The target is a bacterial DUF1905 domain-containing protein.

Target sequence: MIIVFEAKLWEWDARRADSWVFVSLPADASEDIRELSAEPRRGFGSVRVRVTIGATSWKTSIFPDGSREAYVLPLKRAVREAEGLGVGDTCTVTVELVDF

Starting binder, a nanobody numbered sequentially along its chain: EVQLVESGGGVVQPGGSLRLSCAASGFALSSYLTYWYRQAAGIERELIAYILKGGSTFYVDSVKGRFTISRDNSENTMYLQMNSLRAEDTGLYYCARAERTGKTWYIRLDAVPHWGQGTLVTVSS

Computed backbone of the complex, before any changes:
């Protein structure tokens, strides 16, 4: 399954210069991913994905965020620098589930 | 009625070029995320490229720099220019329209309805 969505970059702790930066997957897409992954997995877990933003593609994991009922995707500094993205920017994100 | 008809496939030698066409009817290509995918015998379907409503494009790594997706809105036709073709590019090529739920586009290669029969590309010496 491959999904494409717009997402805004947000920061875990704005007081820290090295804080983690994320995008959140849409709630509808997160529910679909949760349903696809429920049976093979034990307990609460991450999902392996291939991500593309702009010209940059990489393999990583997305993580459930129970307070938002959504998956979150961490964006490494190298990806943000390569694509010219900062906190508060919006980007187009392509996510492919690699284990399904 | 929504239809997508692929054409332009053929037999070429390695290093050759082909231009595939996807003629759409029943909807405007400019209103959807539309894409190309391919299938070789015994291999799962592979996304190749997509084009957004606004014209931004995406390519998988295996075709970057070799393939170009484009769209002619006046003809309601999407194209795939394939250059520097390799044996591993051999397969049946399809175009499709992504489905939208909320703000999310879904590219579903495992459940994609085939609007056309695809167009065959054979790369062999």
């Amino acid at each position: 399954m491959i999904i494409v969505f717009e997402a805004k970059l947000w920061e875990w702790d704005a007081r820290r210069a090295d804080s983690w930066v994320f995008v959140s997957l849409p709630a509808d897409a997160s529910e679909d991913i949760r349903e696809l992954s429920a049976e093979p997995r034990r307990g609460f877990g991450s999902v392996r994905v291939r991500v593309t933003i702009g010209a940059t593609s990489w393999k990583t994991s997305i993580f459930p965020d129970g307070s938002r009922e959504a998956y979150v995707l961490p964006l490494k500094r190298a990806v943000r620098e390569a694509e010219g993205l900062g906190v508060g920017d919006t980007c187009t994100v392509t996510v492919e589930l690699v284990d399904f | 009625e929504v239809q997508l008809v692929e054409s332009g496939g053929g037999v070429v030698q390695p290093g050759g070029s082909l231009r595939l066409s996807c003629a759409a009817s029943g909807f405007a290509l400019s209103s959807y995320l539309t894409y190309w995918y391919r299938q070789a015998a015994g291999i799962e379907r592979e996304l190749i490229a997509y084009i957004l409503k606004g014209g931004s494009t995406f390519y998988v790594d295996s075709v970057k720099g070799r393939f170009t997706i484009s769209r002619d809105n006046s003809e309601n036709t999407m194209y795939l220019q394939m250059n520097s073709l390799r044996a591993e590019d051999t397969g049946l090529y399809y175009c499709a329209r992504a489905e939208r739920t909320g703000k999310t586009w879904y590219i579903r290669l495992d459940a994609v309805p085939h609007w056309g029969q695809g167009t065959l590309v054979t790369v062999s010496s």

All structures and binding outcomes described here were computed, and none was measured.

## Variant 1: L33->K

The binder's L33, in CDR1, rested against target V4. Compared with the starting design, L33->K produced far looser predicted binding. The model could not place the variant on the target with confidence. Lysine probably brought a charge to a nonpolar contact, where it would have to shed water without gaining a partner. The starting design remained the current lead.

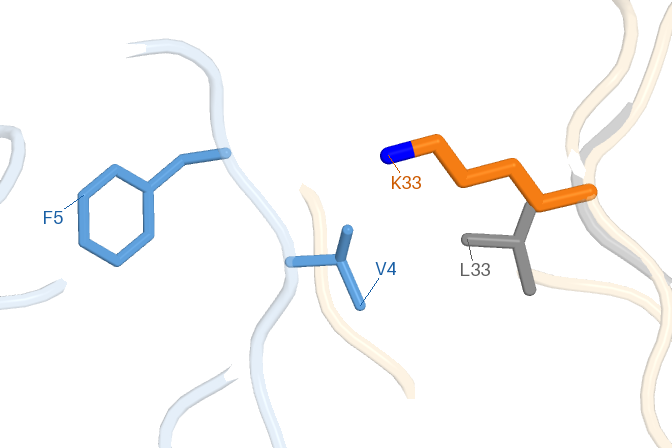
L33->K overlaid on the earlier pose near target V4 and F5, with the old side chain gray, the new one orange and target residues blue. These views use one predicted model apiece and draw its polar contacts as dashes; the description keeps to bonds found in a majority of the models.

## Variant 2: Y106->S and I107->L

In the binder's CDR3, Y106 touched target M1 and I3 and hydrogen-bonded to D32, while its neighbor I107 met target I2 through both its side chain and a backbone-to-backbone hydrogen bond. According to the prediction, Y106->S with I107->L made the binder much worse at holding the target. No reliable pose emerged. Serine keeps a hydroxyl but lacks tyrosine's ring and reach, and leucine branches differently from isoleucine, so either mutation could have been responsible.

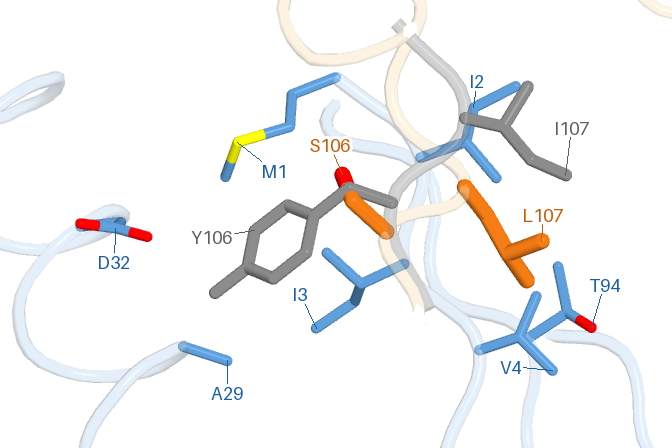
Y106->S and I107->L overlaid on the earlier pose, with target M1 through V4 and D32 among the residues drawn.

## Variant 3: L33->F and Y50->W

The binder's L33 and Y50, the latter in CDR2, both leaned on target V4, and Y50 also hydrogen-bonded to target T94. For L33->F with Y50->W, the model expected binding to fall sharply. It found no convincing arrangement of the complex. Two larger side chains may have crowded the same valine, and tryptophan lacks tyrosine's hydroxyl, but the two mutations' effects could not be separated.

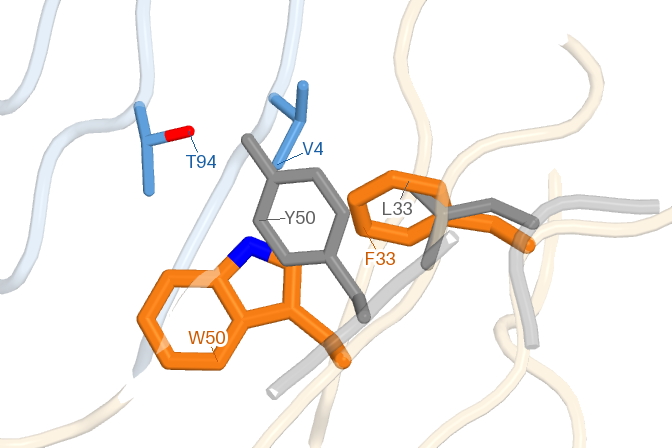
L33->F and Y50->W beside target V4 and T94.

## Variant 4: T104->M

The binder's T104, in CDR3, lay against target I3. After T104->M, the binder likely bound far more loosely. Its placement was too uncertain for new contacts to be read. Methionine is chemically compatible with isoleucine, so shape was the more plausible problem: a long, flexible chain had replaced a short, branched one.

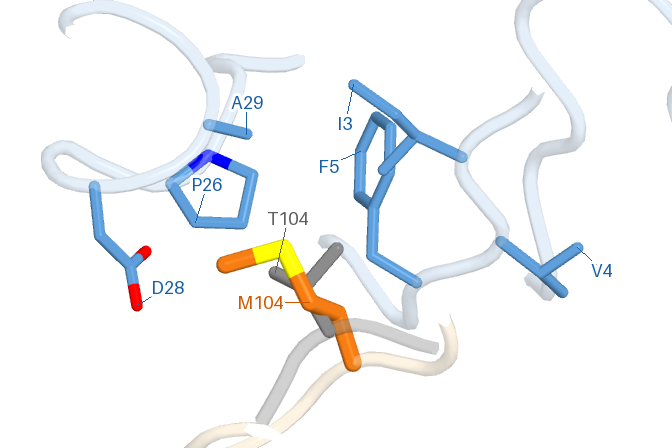
T104->M with target I3, V4, F5, P26, D28 and A29.

## Variant 5: T104->F

The same binder threonine, in contact with target I3, was exchanged for an aromatic residue. Relative to the current lead, T104->F produced much looser computed binding, with no dependable pose. A rigid ring and a flexible chain had now fared alike, which suggested that this position had little room for a large side chain.

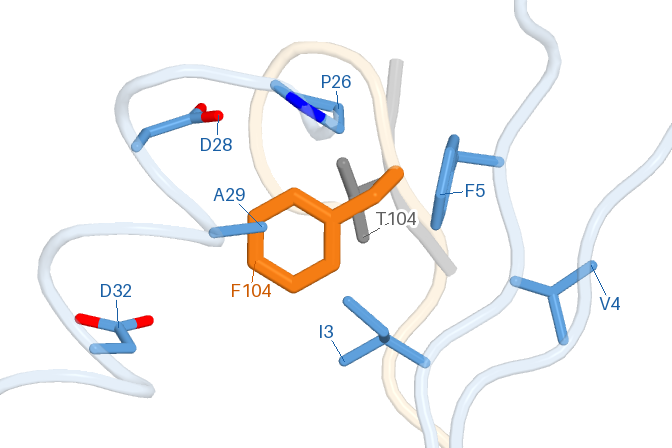
T104->F with nearby target residues, including I3, P26, A29 and D32.

## Variant 6: F58->Y

The binder's F58, in CDR2, sat against T52 on a target strand. According to the prediction, F58->Y made the binder no better or worse at holding the target. Tyrosine kept that contact, while elsewhere binder T104 gained a contact with target A29 and binder L47 lost one with target I2. The shared ring presumably did the work, with little benefit from the added hydroxyl. The mutation was not carried forward.

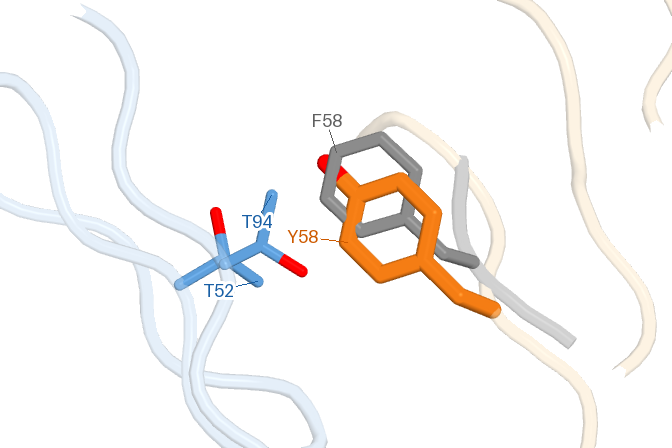
F58->Y beside target T52 and T94.

## Variant 7: W105->S

The backbone of the binder's W105, in CDR3, hydrogen-bonded to the backbone of target V4. For W105->S, the model expected binding to fall steeply, and it could not settle on a bound position. Serine can make the same backbone bond, so that contact alone does not explain the loss. The large tryptophan ring may have helped hold the loop in a shape that allowed the backbones to pair.

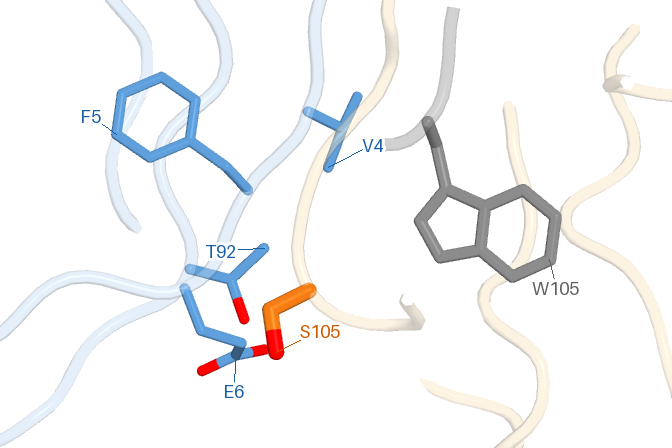
W105->S overlaid on the earlier pose, with target V4, F5, E6 and T92.

## Variant 8: P113->D

The binder's P113, late in CDR3, had no consistent contact with the target. After P113->D, the binder likely bound much more loosely. There was no trustworthy pose, and no direct contact to account for the drop. Proline restricts the backbone, so a more flexible, charged aspartate may have disturbed the loop that presented the contacting residues.

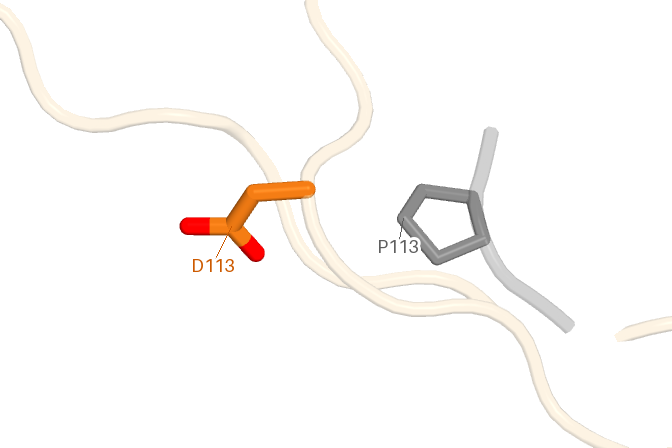
P113->D overlaid on the earlier pose, with no target residue close enough to be drawn.

## Variant 9: I107->Y

The binder's I107 paired its backbone with target I2 and laid its side chain against the same residue. Compared with the current lead, still the starting design, I107->Y produced far looser predicted binding. The bound arrangement became uncertain. Backbone pairing requires two chains to lie close together, and a bulky ring may have prevented that approach.

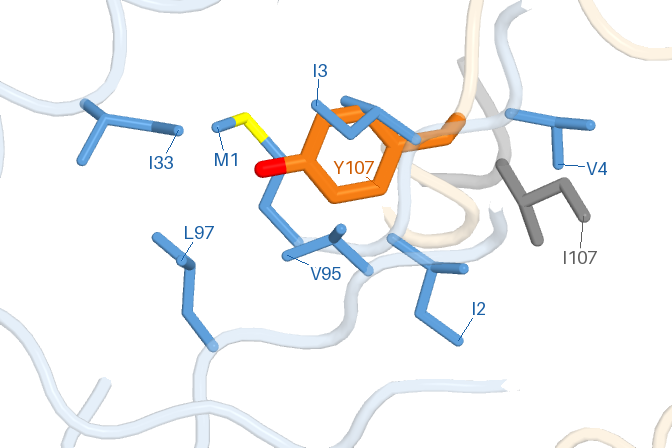
I107->Y overlaid on the earlier pose, with target M1 through V4, I33, V95 and L97.

## Variant 10: L52->N and T104->V

The binder's L52, in CDR2, only grazed target V4 and T92, while its T104 touched target I3. According to the prediction, L52->N with T104->V made the binder better at holding the target, and this variant became the current lead.

N52 made no lasting target contact, but V104 kept target I3 and added P26 and A29. Binder F58 also gained a contact with target T94. Valine is about the size of threonine, with a methyl in place of the hydroxyl, so it plausibly suited this nonpolar patch without the bulk of methionine or phenylalanine. Because the mutations arrived together, neither could be credited alone.

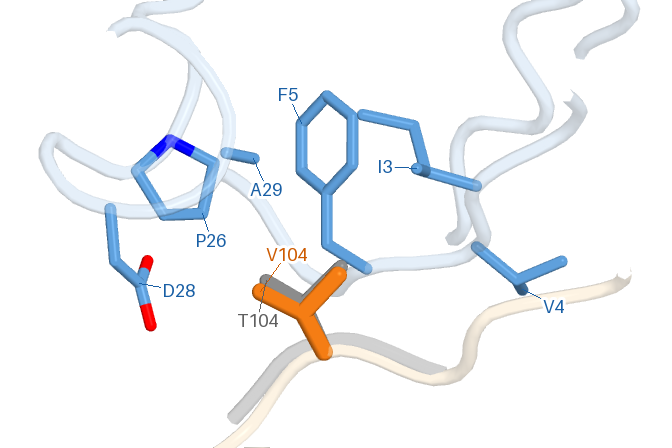
T104->V with target I3, V4, F5, P26, D28 and A29.

## Variant 11: A111->K

The binder's A111, in CDR3, did not touch the target consistently. For A111->K, the model expected binding to hold about level. Lysine found no regular partner either, although binder R108 picked up a contact with target M1. The new side chain probably stayed in water, where a charge costs little. The current lead kept its alanine.

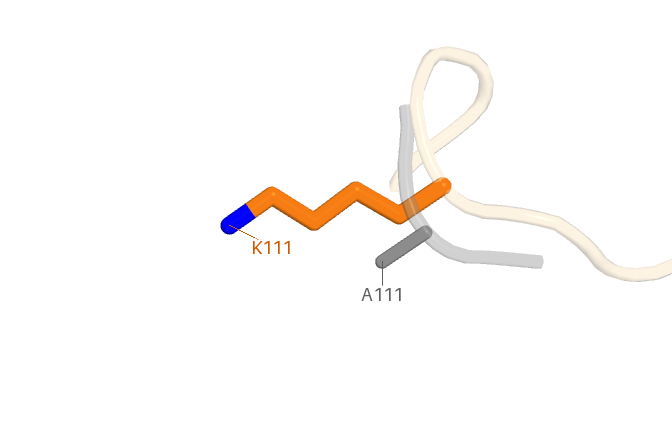
A111->K, with no target residue near enough to appear.

## Variant 12: I107->Y

Tyrosine was tried again at binder position 107, now alongside N52 and V104, where isoleucine still held target I2 by backbone and side chain. After I107->Y, the binder likely bound far more loosely than the current lead. Again the model offered no credible pose. The same result in two backgrounds pointed to a local problem, probably the size or shape of the ring.

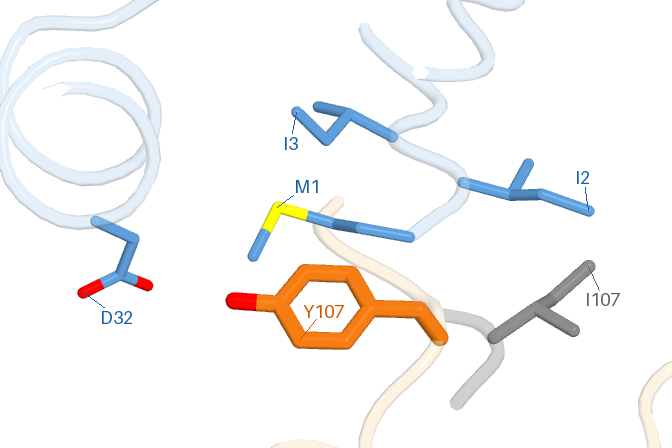
I107->Y with target M1, I2, I3 and D32.

## Variant 13: V104->I and R108->H

In the binder's CDR3, V104 touched target I3, P26 and A29, and R108 formed a salt bridge with target D32. Set against the current lead, V104->I with R108->H produced much looser modelled binding.

I104 kept the valine's contacts and also reached target D28, while H108 lay against target M1 and made no salt bridge. Histidine is shorter than arginine and mostly uncharged at neutral pH, so the lost charge pair may have been costly. Isoleucine's extra carbon may also have crowded a snug site. The blame could not be divided, but touching more of the target had clearly not ensured a better prediction.

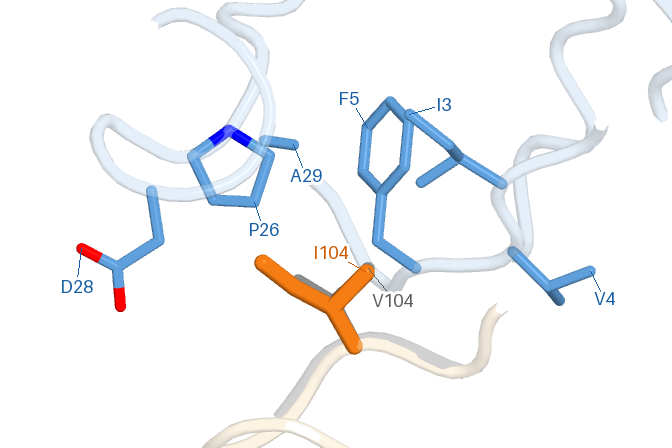
V104->I with target I3, V4, F5, P26, D28 and A29.

## Variant 14: K53->T

The binder's K53, in CDR2, had no stable partner on the target. According to the prediction, K53->T made the binder better at holding the target. Threonine had no such partner either, so the contacts do not explain the gain. An indirect effect on loop shape or overall charge was possible. The mutation joined L52->N and T104->V in the current lead.

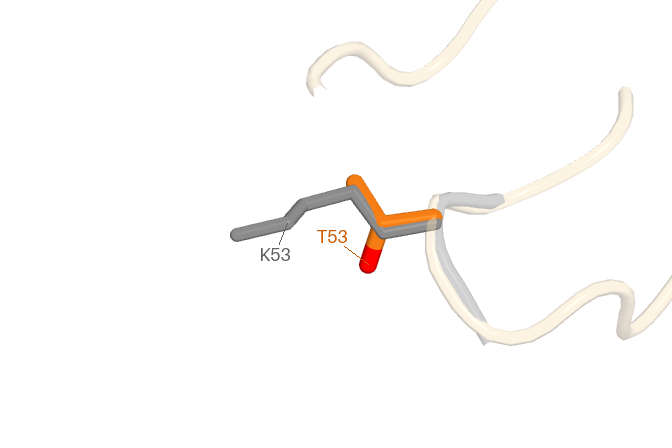
K53->T, with no target residue within drawing range.

## Variant 15: T101->K

The binder's T101, in CDR3, just brushed target D28. For T101->K, the model expected binding to rise. K101 formed a salt bridge with target D32, which lies about one helical turn from D28. Lysine's length and positive charge probably let it engage an acidic surface of which short, neutral threonine could make little use. This variant became the current lead.

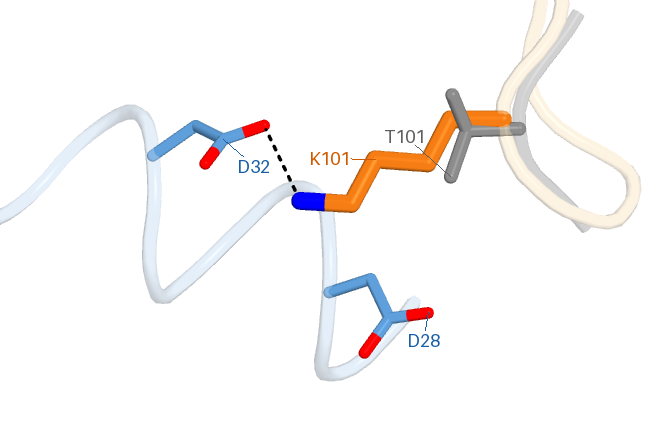
T101->K beside target D28 and D32.

## Variant 16: I107->F

The binder's I107 still had its backbone hydrogen bond and side-chain contact with target I2. After I107->F, the binder likely bound much more loosely. F107 nevertheless kept both interactions and added a contact with target V4, so no lost contact at this position accounted for the decline. Since phenylalanine is tyrosine without the hydroxyl, their shared outcome suggested that the ring itself fitted poorly, perhaps by straining the paired backbones.

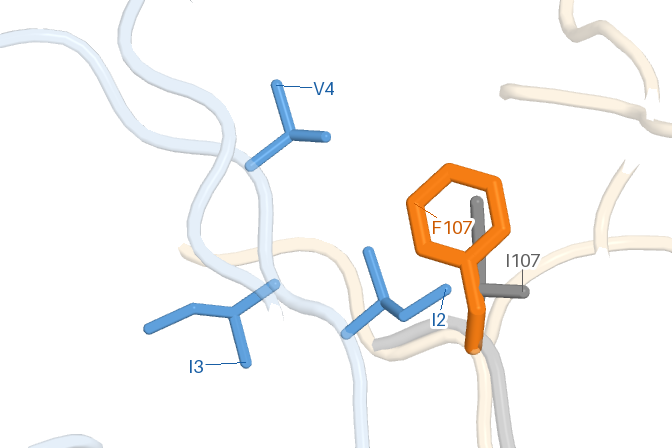
I107->F with target I2, I3 and V4.

## Variant 17: L33->N and Y106->F

The binder's L33 rested on target V4, and its Y106 by now touched target M1, I3, A29 and D32, with a hydrogen bond to D32. Compared with the current lead, L33->N with Y106->F produced far looser predicted binding. The complex could not be modelled with confidence. Asparagine put a polar amide at a nonpolar contact, and phenylalanine removed a hydroxyl suited to bonding with aspartate. Either or both may have caused the loss, and neither was kept.

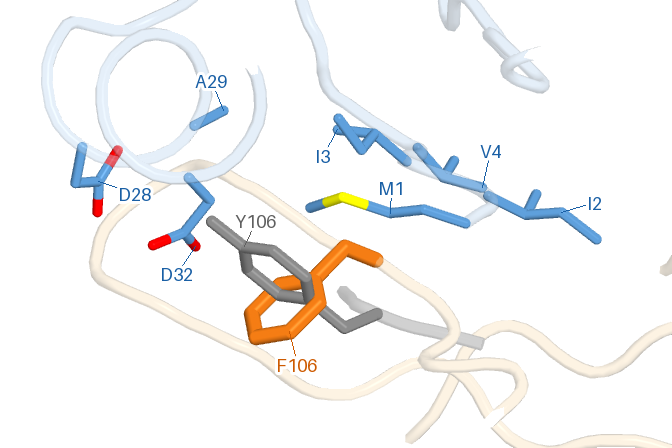
Y106->F with target M1 through V4, D28, A29 and D32.

## The resulting design

The best design overall was variant 15, which carried L52->N, K53->T, T101->K and T104->V. Its predicted binding was far better than that of the starting design, and its interface was modelled with moderate confidence.

Final sequence: EVQLVESGGGVVQPGGSLRLSCAASGFALSSYLTYWYRQAAGIERELIAYINTGGSTFYVDSVKGRFTISRDNSENTMYLQMNSLRAEDTGLYYCARAERKGKVWYIRLDAVPHWGQGTLVTVSS

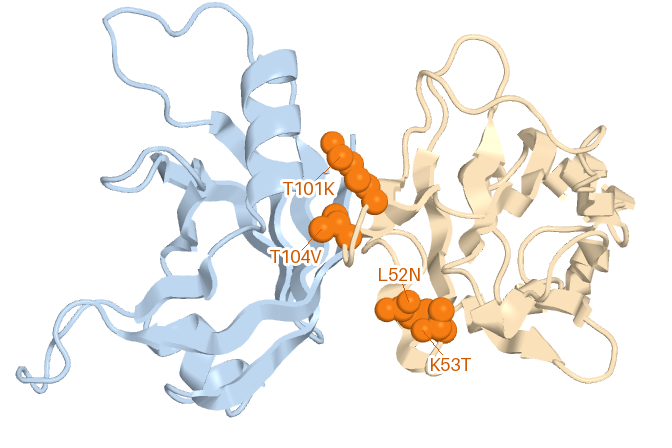
The whole final complex, with the target pale blue, the binder pale orange and the side chains that differ from the start as orange spheres.

The predictions favored a binder whose CDR3 ran alongside the target's first strand, with binder W105 and I107 bonding backbone to backbone with target V4 and I2. Tryptophan was preferred to serine at 105, and isoleucine to aromatic rings at 107. Between them, Y106 offered a ring for target M1, I3 and A29 and a hydrogen bond for D32. A compact, nonpolar valine at binder position 104 suited the target's I3, P26 and A29, and a long, positive lysine at 101 suited its D32.

Around that loop, the favored binder set the nonpolar L33 and framework L47 against target V4 and I2, respectively. Its aromatic Y50 touched target V4 and hydrogen-bonded to T94, while its F58, where tyrosine had done about as well, covered target T52 and T94. Binder K64, in the framework, added a hydrogen bond to the backbone of target A55. Away from the contacts, the binder fared better with threonine than lysine at 53, and with proline than aspartate at 113.

The predictions argued against lysine at binder position 33, large side chains at 104 and aromatic rings at 107. Replacing the binder's Y50, Y106 or R108 also looked risky, although each was changed only alongside another mutation. Overall, they favored closely sized nonpolar side chains along the target's strand, with a hydrogen-bond donor and a positive charge facing its acidic helix.